The target was the NADAR domain-containing protein from Rhodoferax antarcticus.

Target sequence: MTFFFGADNCLSNWHPARFVVKGIGFVNCEQFMMFCKAKLFDDEESASKILAATSPREHKLLGRQVKGFVDSVWNEKCDEYVRIGCMAKFSQNPSMCDALLATQGTELVEASPYDKIWGAGLSEDDPRILDKSKWPGQNRLGKVLMSVRLDLAHSIFAKTGHAH

Starting minibinder sequence: GDITPAEAREAADRLLDYIRERRSDLAQRGIVKTVRNLFEEAVRLKRRRRYEVFRRFLRRFLASPEFQNPEARRLARELQREVDAQ

Predicted starting complex, target first:
């Protein structure tokens, strides 16, 4: 297992990373995810505030304030939005792409004691983290990152969109 | 799908070019580990034509003076022995 947690780790959605999606610039994946949330629920005020904010803490707080939020609608879409953001982040930042590919052969685990959706719900120091049946969290970010890692590997191998 | 001999050469070239463009030890280790995973996938799926990609990549990676990361070279030599045994 490769454990990651916090803004200093390039696998984290809170890590500083500049990338562009459909002509819009982002400064981290949390910003992108929360922008997608605001757009999904037609909350243009929140979308504008999210783009103007620079810290991932503020991005998360603004995302909690999105008007018209419906949990089931968001849950249906959010993994794909996170995946789009991660693909853009890692494909547009070569040093981070290299770091992600260097984790090949390991399961990626967000060792967050706070996040039970995107993380395992445990810190890496908790001995339960080695037993997935004990995790309170779903580790959805780890799963998305492993999918992104595989697609980046296949794009190099299969002549899709890389090396130019 | 099956890979033609020309496609195998091009895929090996793309893997080497990826490392050359990055000029980093992480890229050397990451690509060699990626090739191992792709080889294990090819063995599981019985895609023997893909082995030519891995043979070409490993031979040229190990022969090149520009790829000097010790861990990446050790992994590549180990993998080369496994690929050649197939």

All structures and binding effects described here were computed, and only experiments could confirm them.

## Variant 1: L26A and L75R

Binder L26, in helix 2, packed against target D98 and A99, while L75, in helix 4, had no steady target contact. With both mutated, the binder was predicted to bind much more weakly, and no reliable bound structure emerged. Alanine may have removed useful packing, or arginine may have disturbed the binder's fold; the pair could not be separated.

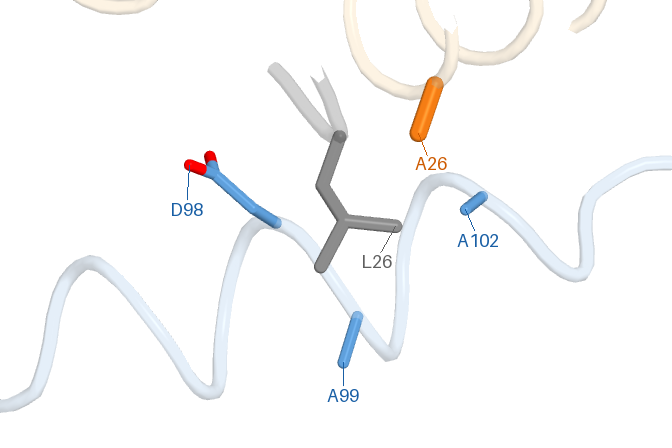
L26A beside target D98, A99 and A102, with the old side chain gray, the new one orange and target residues blue. These views use one predicted model apiece and draw its polar contacts as dashes; a bond that most other predictions lack is treated as absent in the text.

## Variant 2: S24N

In the loop after helix 1, binder S24 hydrogen-bonded to target D98. Replacing it with asparagine was predicted to be harmful. N24 still made that hydrogen bond, so the contacts did not explain the loss.

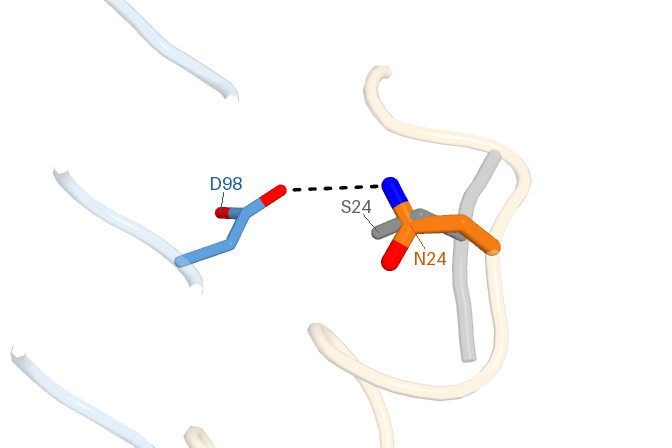
S24N beside target D98.

## Variant 3: K33Y

Binder K33, in helix 2, hydrogen-bonded to the backbone of target A102 and packed against Q104. The tyrosine variant was predicted to bind far more weakly and could not be placed confidently on the target. A rigid ring probably could not reproduce the way a flexible lysine reached the backbone.

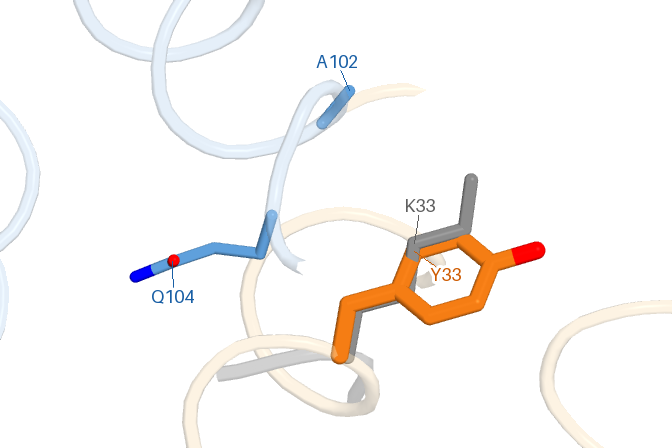
K33Y with target A102 and Q104.

## Variant 4: T34W

The next binder residue, T34, rested against target A153. Tryptophan here was predicted to be very harmful, leaving no dependable model of the complex. Its double ring was probably too large for the space between the helices.

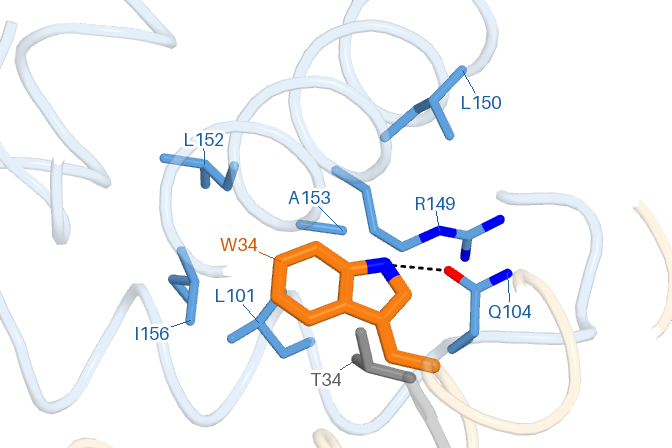
T34W among target residues including L101, L150, A153 and I156.

## Variant 5: R14S

From helix 1, binder R14 hydrogen-bonded to the backbone of target I156 and F157 and packed against K159. The serine variant was predicted to bind more weakly. S14 kept only the bond to I156, although binder E10 gained contact with target T160. Arginine's long reach and multiple hydrogen-bond donors likely suited the exposed backbone at the end of this target helix.

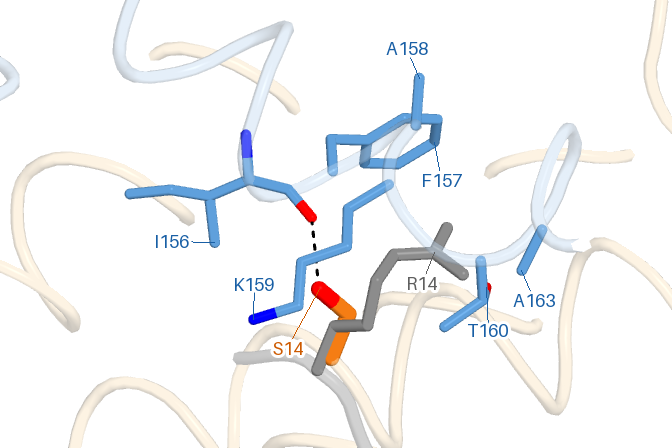
R14S near target I156, F157, K159 and T160.

## Variant 6: N37V

Binder N37, in helix 2, both hydrogen-bonded to and packed against target Q104. With valine in its place, the design was predicted to bind much more tightly and became the best so far. V37 kept the packing without the hydrogen bond. Removing asparagine may have been what mattered: its amide is costly to strip of water, and it is a poor helix former.

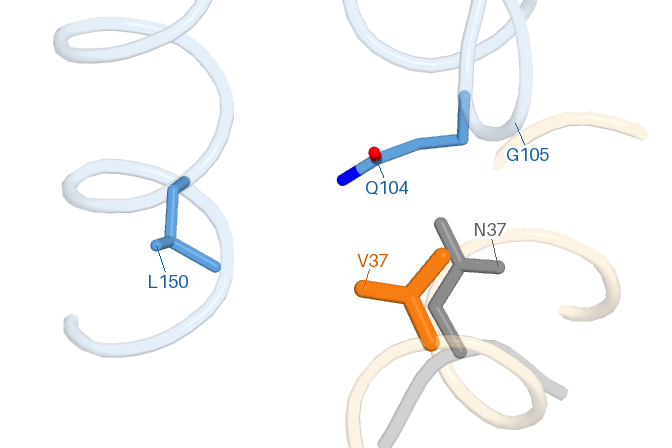
N37V with target Q104, G105 and L150.

## Variant 7: R14K and A27K

In the best design so far, binder R14 bonded to the backbone of target I156 and F157 and packed against A158 and K159. A27, in helix 2, only grazed target D98. Together, the two lysines were predicted to be very harmful.

K14 touched target T160 but made neither backbone bond, and K27 packed against D98. Despite a few new contacts elsewhere, binder Y18 lost its hydrogen bond to D98 and its contact with L101, and R22 stopped packing on D98. Either mutation, or both, could have been responsible.

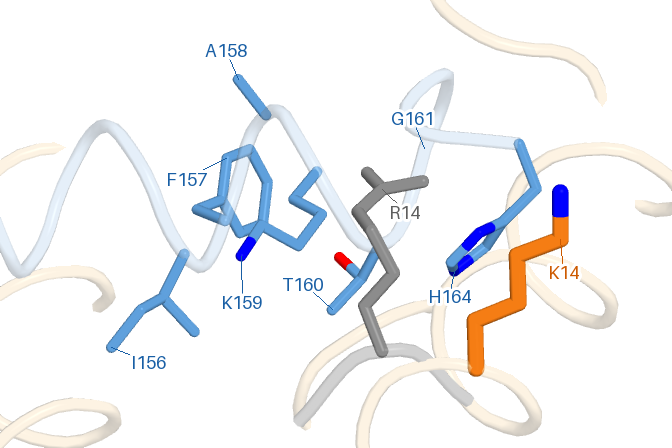
R14K near target I156, F157, K159 and T160.

## Variant 8: R14A

This mutation cut back binder R14 alone, which had lain along target residues I156 to K159. Weaker binding was predicted. A14 made no backbone hydrogen bonds and scarcely reached target T160, supporting the idea that arginine's long, polar side chain was useful here.

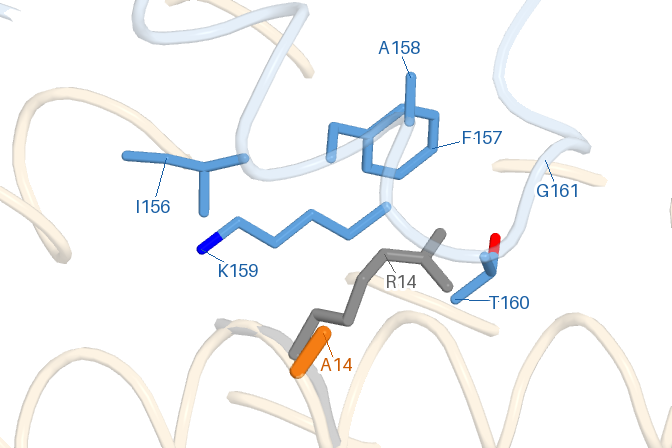
R14A beside target residues I156 to G161.

## Variant 9: E41L and R47N

Binder E41, in helix 2, hydrogen-bonded to target H154, whereas the loop residue R47 had no lasting target contact. The double mutant was predicted to bind far more weakly. Neither new residue touched the target steadily, though binder L15 gained contact with F157 and L38 with H154. Losing the glutamate's hydrogen bond was a plausible cause, but R47N may also have affected the loop.

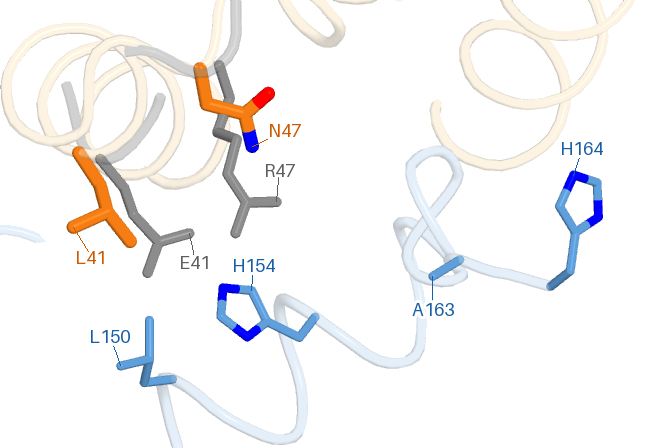
E41L and R47N, with target residues including L150 and H154.

## Variant 10: S24T and G30A

By this point binder S24 only brushed target D98, and G30, in helix 2, made slight contact with L101 and A102. The pair of mutations was predicted to be helpful, and both were carried forward.

T24 remained at the fringe, but A30 packed against target D98, L101 and A102. Binder K33, L38 and E41 gained packing on A102, A153 and H154, respectively, while Y18 lost L101 and L26 lost A102. Alanine's methyl group may have filled a gap and steadied the helix, although G30A was not tested alone.

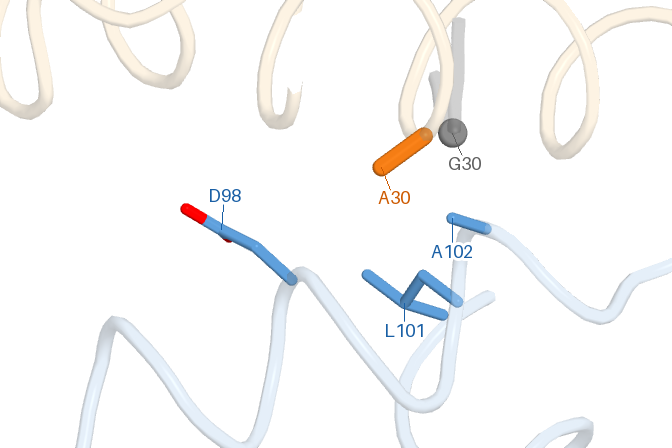
G30A against target D98, L101 and A102.

## Variant 11: A27K

Binder A27, still just skimming target D98, was now changed to lysine on its own. This was predicted to be very harmful, and no convincing bound arrangement was found. An opposite charge beside D98 might look attractive, but both variants carrying K27 fared badly. The long side chain may have interfered with the binder residues already gathered around that aspartate.

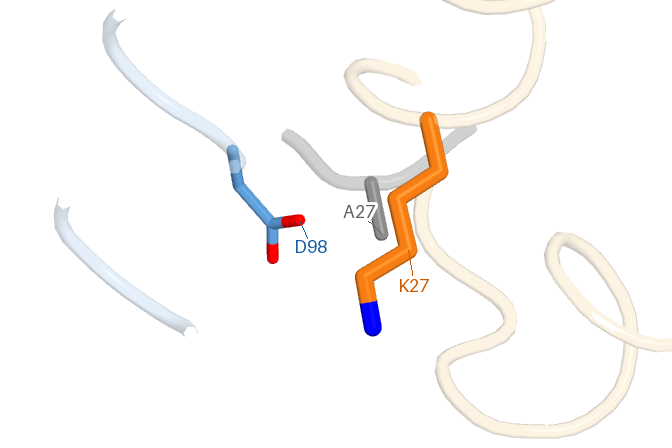
A27K next to target D98.

## Variant 12: R50Y

Binder R50, in helix 3, packed against target F157. Tyrosine was predicted to be harmless but no improvement, and was not kept. Y50 also packed on F157, while binder I31 gained contact with I156 and R22 lost its packing on D98. An aromatic ring apparently covered the phenylalanine about as well as arginine did.

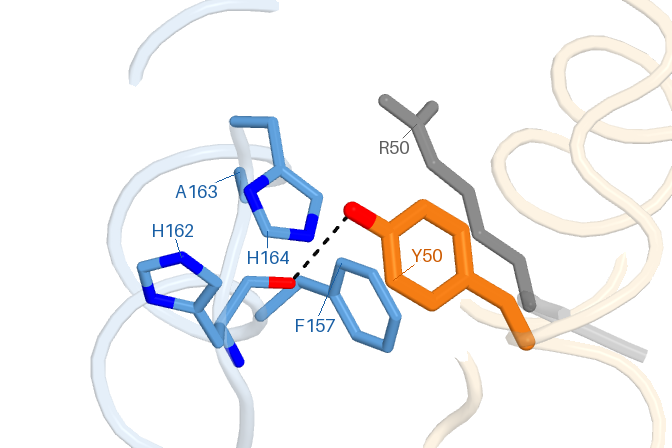
R50Y with target F157, H162, A163 and H164.

## Variant 13: A11I

Binder A11 met the same target residue, F157, from helix 1. The isoleucine variant was predicted to bind more tightly and became the best design so far. I11 had the same partner, so the gain probably came from a larger nonpolar side chain burying more of the ring.

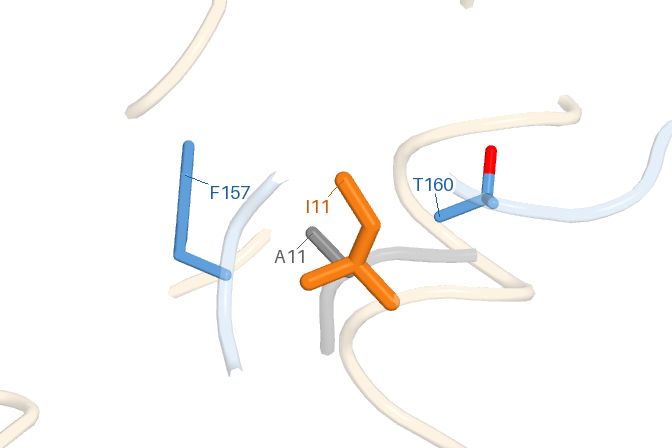
A11I beside target F157 and T160.

## Variant 14: L38I

In helix 2, binder L38 packed against target A153 and F157. Predicted binding was essentially unchanged with isoleucine, and leucine stayed. I38 held both contacts. Binder L15 and V35 gained contact with F157 as I3 and R50 lost it, suggesting that the nonpolar cluster could rearrange at little cost.

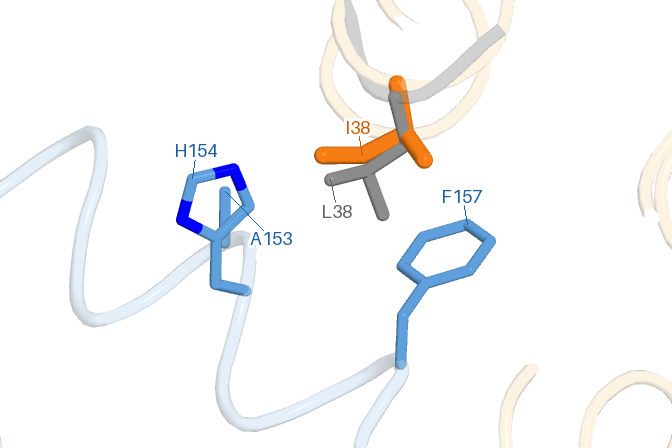
L38I with target A153, H154 and F157.

## Variant 15: E41L and R50L

Binder E41 hydrogen-bonded to and packed against target H154, and R50 lay against F157. With leucine at both positions, the design was predicted to bind more weakly. L41 hardly reached target L150 and H154, while L50 still packed on F157, which lost its contact with binder I3. Both variants containing E41L lost the histidine bond and fared worse, pointing to the glutamate, though neither isolated it.

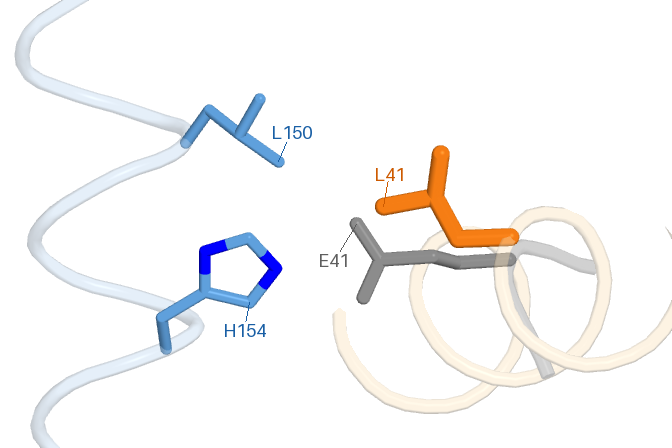
E41L near target L150 and H154.

## Variant 16: V37A

Binder V37, packed against target Q104, was shortened to alanine. The mutation was predicted to be harmless, without a gain, so valine was retained. A37 still touched Q104, and binder R14 picked up contact with target K159. This suggested that the earlier improvement owed more to removing asparagine than to valine's particular shape.

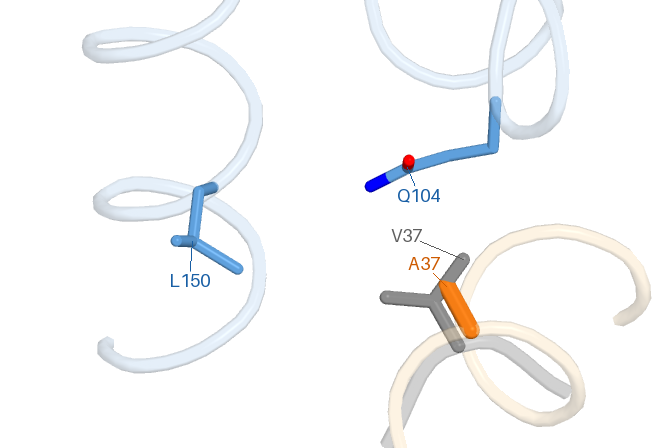
V37A with target Q104 and L150.

## Variant 17: R50Y and N69D

Tyrosine again replaced binder R50 against target F157, this time alongside a mutation of N69, a loop residue with no steady target contact. The variant was predicted to bind about as tightly as the best design so far and was not adopted. Y50 packed on F157 and D69 made no steady contact, while binder I31 gained I156 and I3 lost F157. Both positions seemed tolerant of these substitutions.

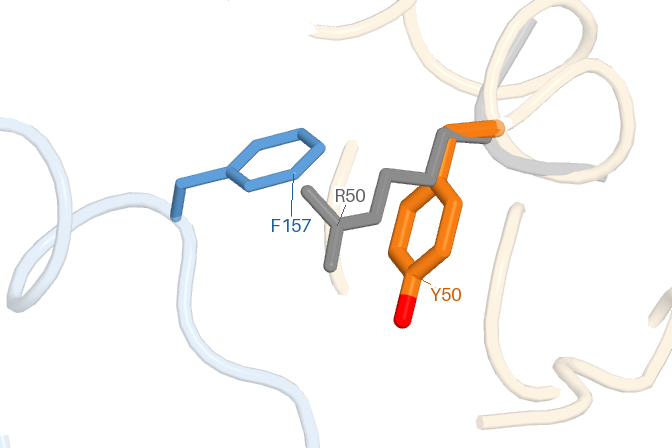
R50Y against target F157.

## The final design

The best design overall was variant 13, carrying A11I, S24T, G30A and N37V. It was predicted to bind much more tightly than the starting design, with a confidently modelled interface.

Final sequence: GDITPAEAREIADRLLDYIRERRTDLAQRAIVKTVRVLFEEAVRLKRRRRYEVFRRFLRRFLASPEFQNPEARRLARELQREVDAQ

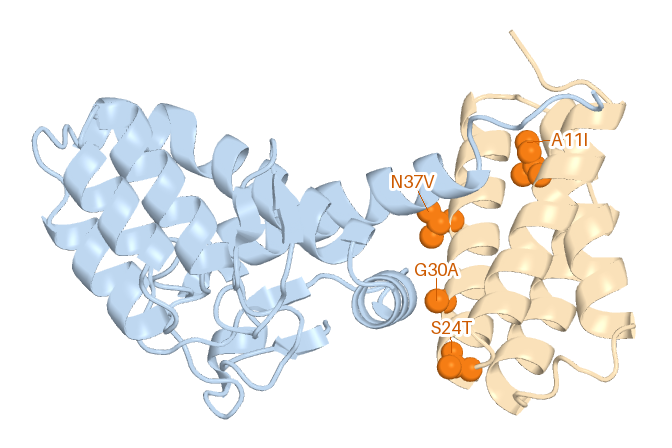
The final complex, with the target pale blue, the binder pale orange and side chains that differ from the start as orange spheres.

## What the predictions favored

The predictions favored a largely nonpolar enclosure for target F157, formed by binder I3, I11, L38, R50, V53 and F54, with L15 and Y18 on neighboring I156. Isoleucine suited position 11 better than alanine, while position 38 accepted isoleucine and position 50 tyrosine.

Along binder helix 2, small side chains were favored: alanine at 27 and 30, threonine at 34, and valine or alanine at 37. The evidence for A30 came only in combination with T24.

Polar contacts framed this packing. Binder Y18 hydrogen-bonded to target D98, and R22 formed a salt bridge with it, with L26 packed alongside. K33 reached the backbone of A102, E41 bonded to H154, and R14 bonded to the backbone at the end of the target helix, at A158 in the final model.

The predictions argued against lysine at binder position 27, tyrosine at 33, tryptophan at 34, asparagine at 24 or 37, and shortening R14. Replacing L26 or E41 also looked risky, although each was only tested alongside another mutation.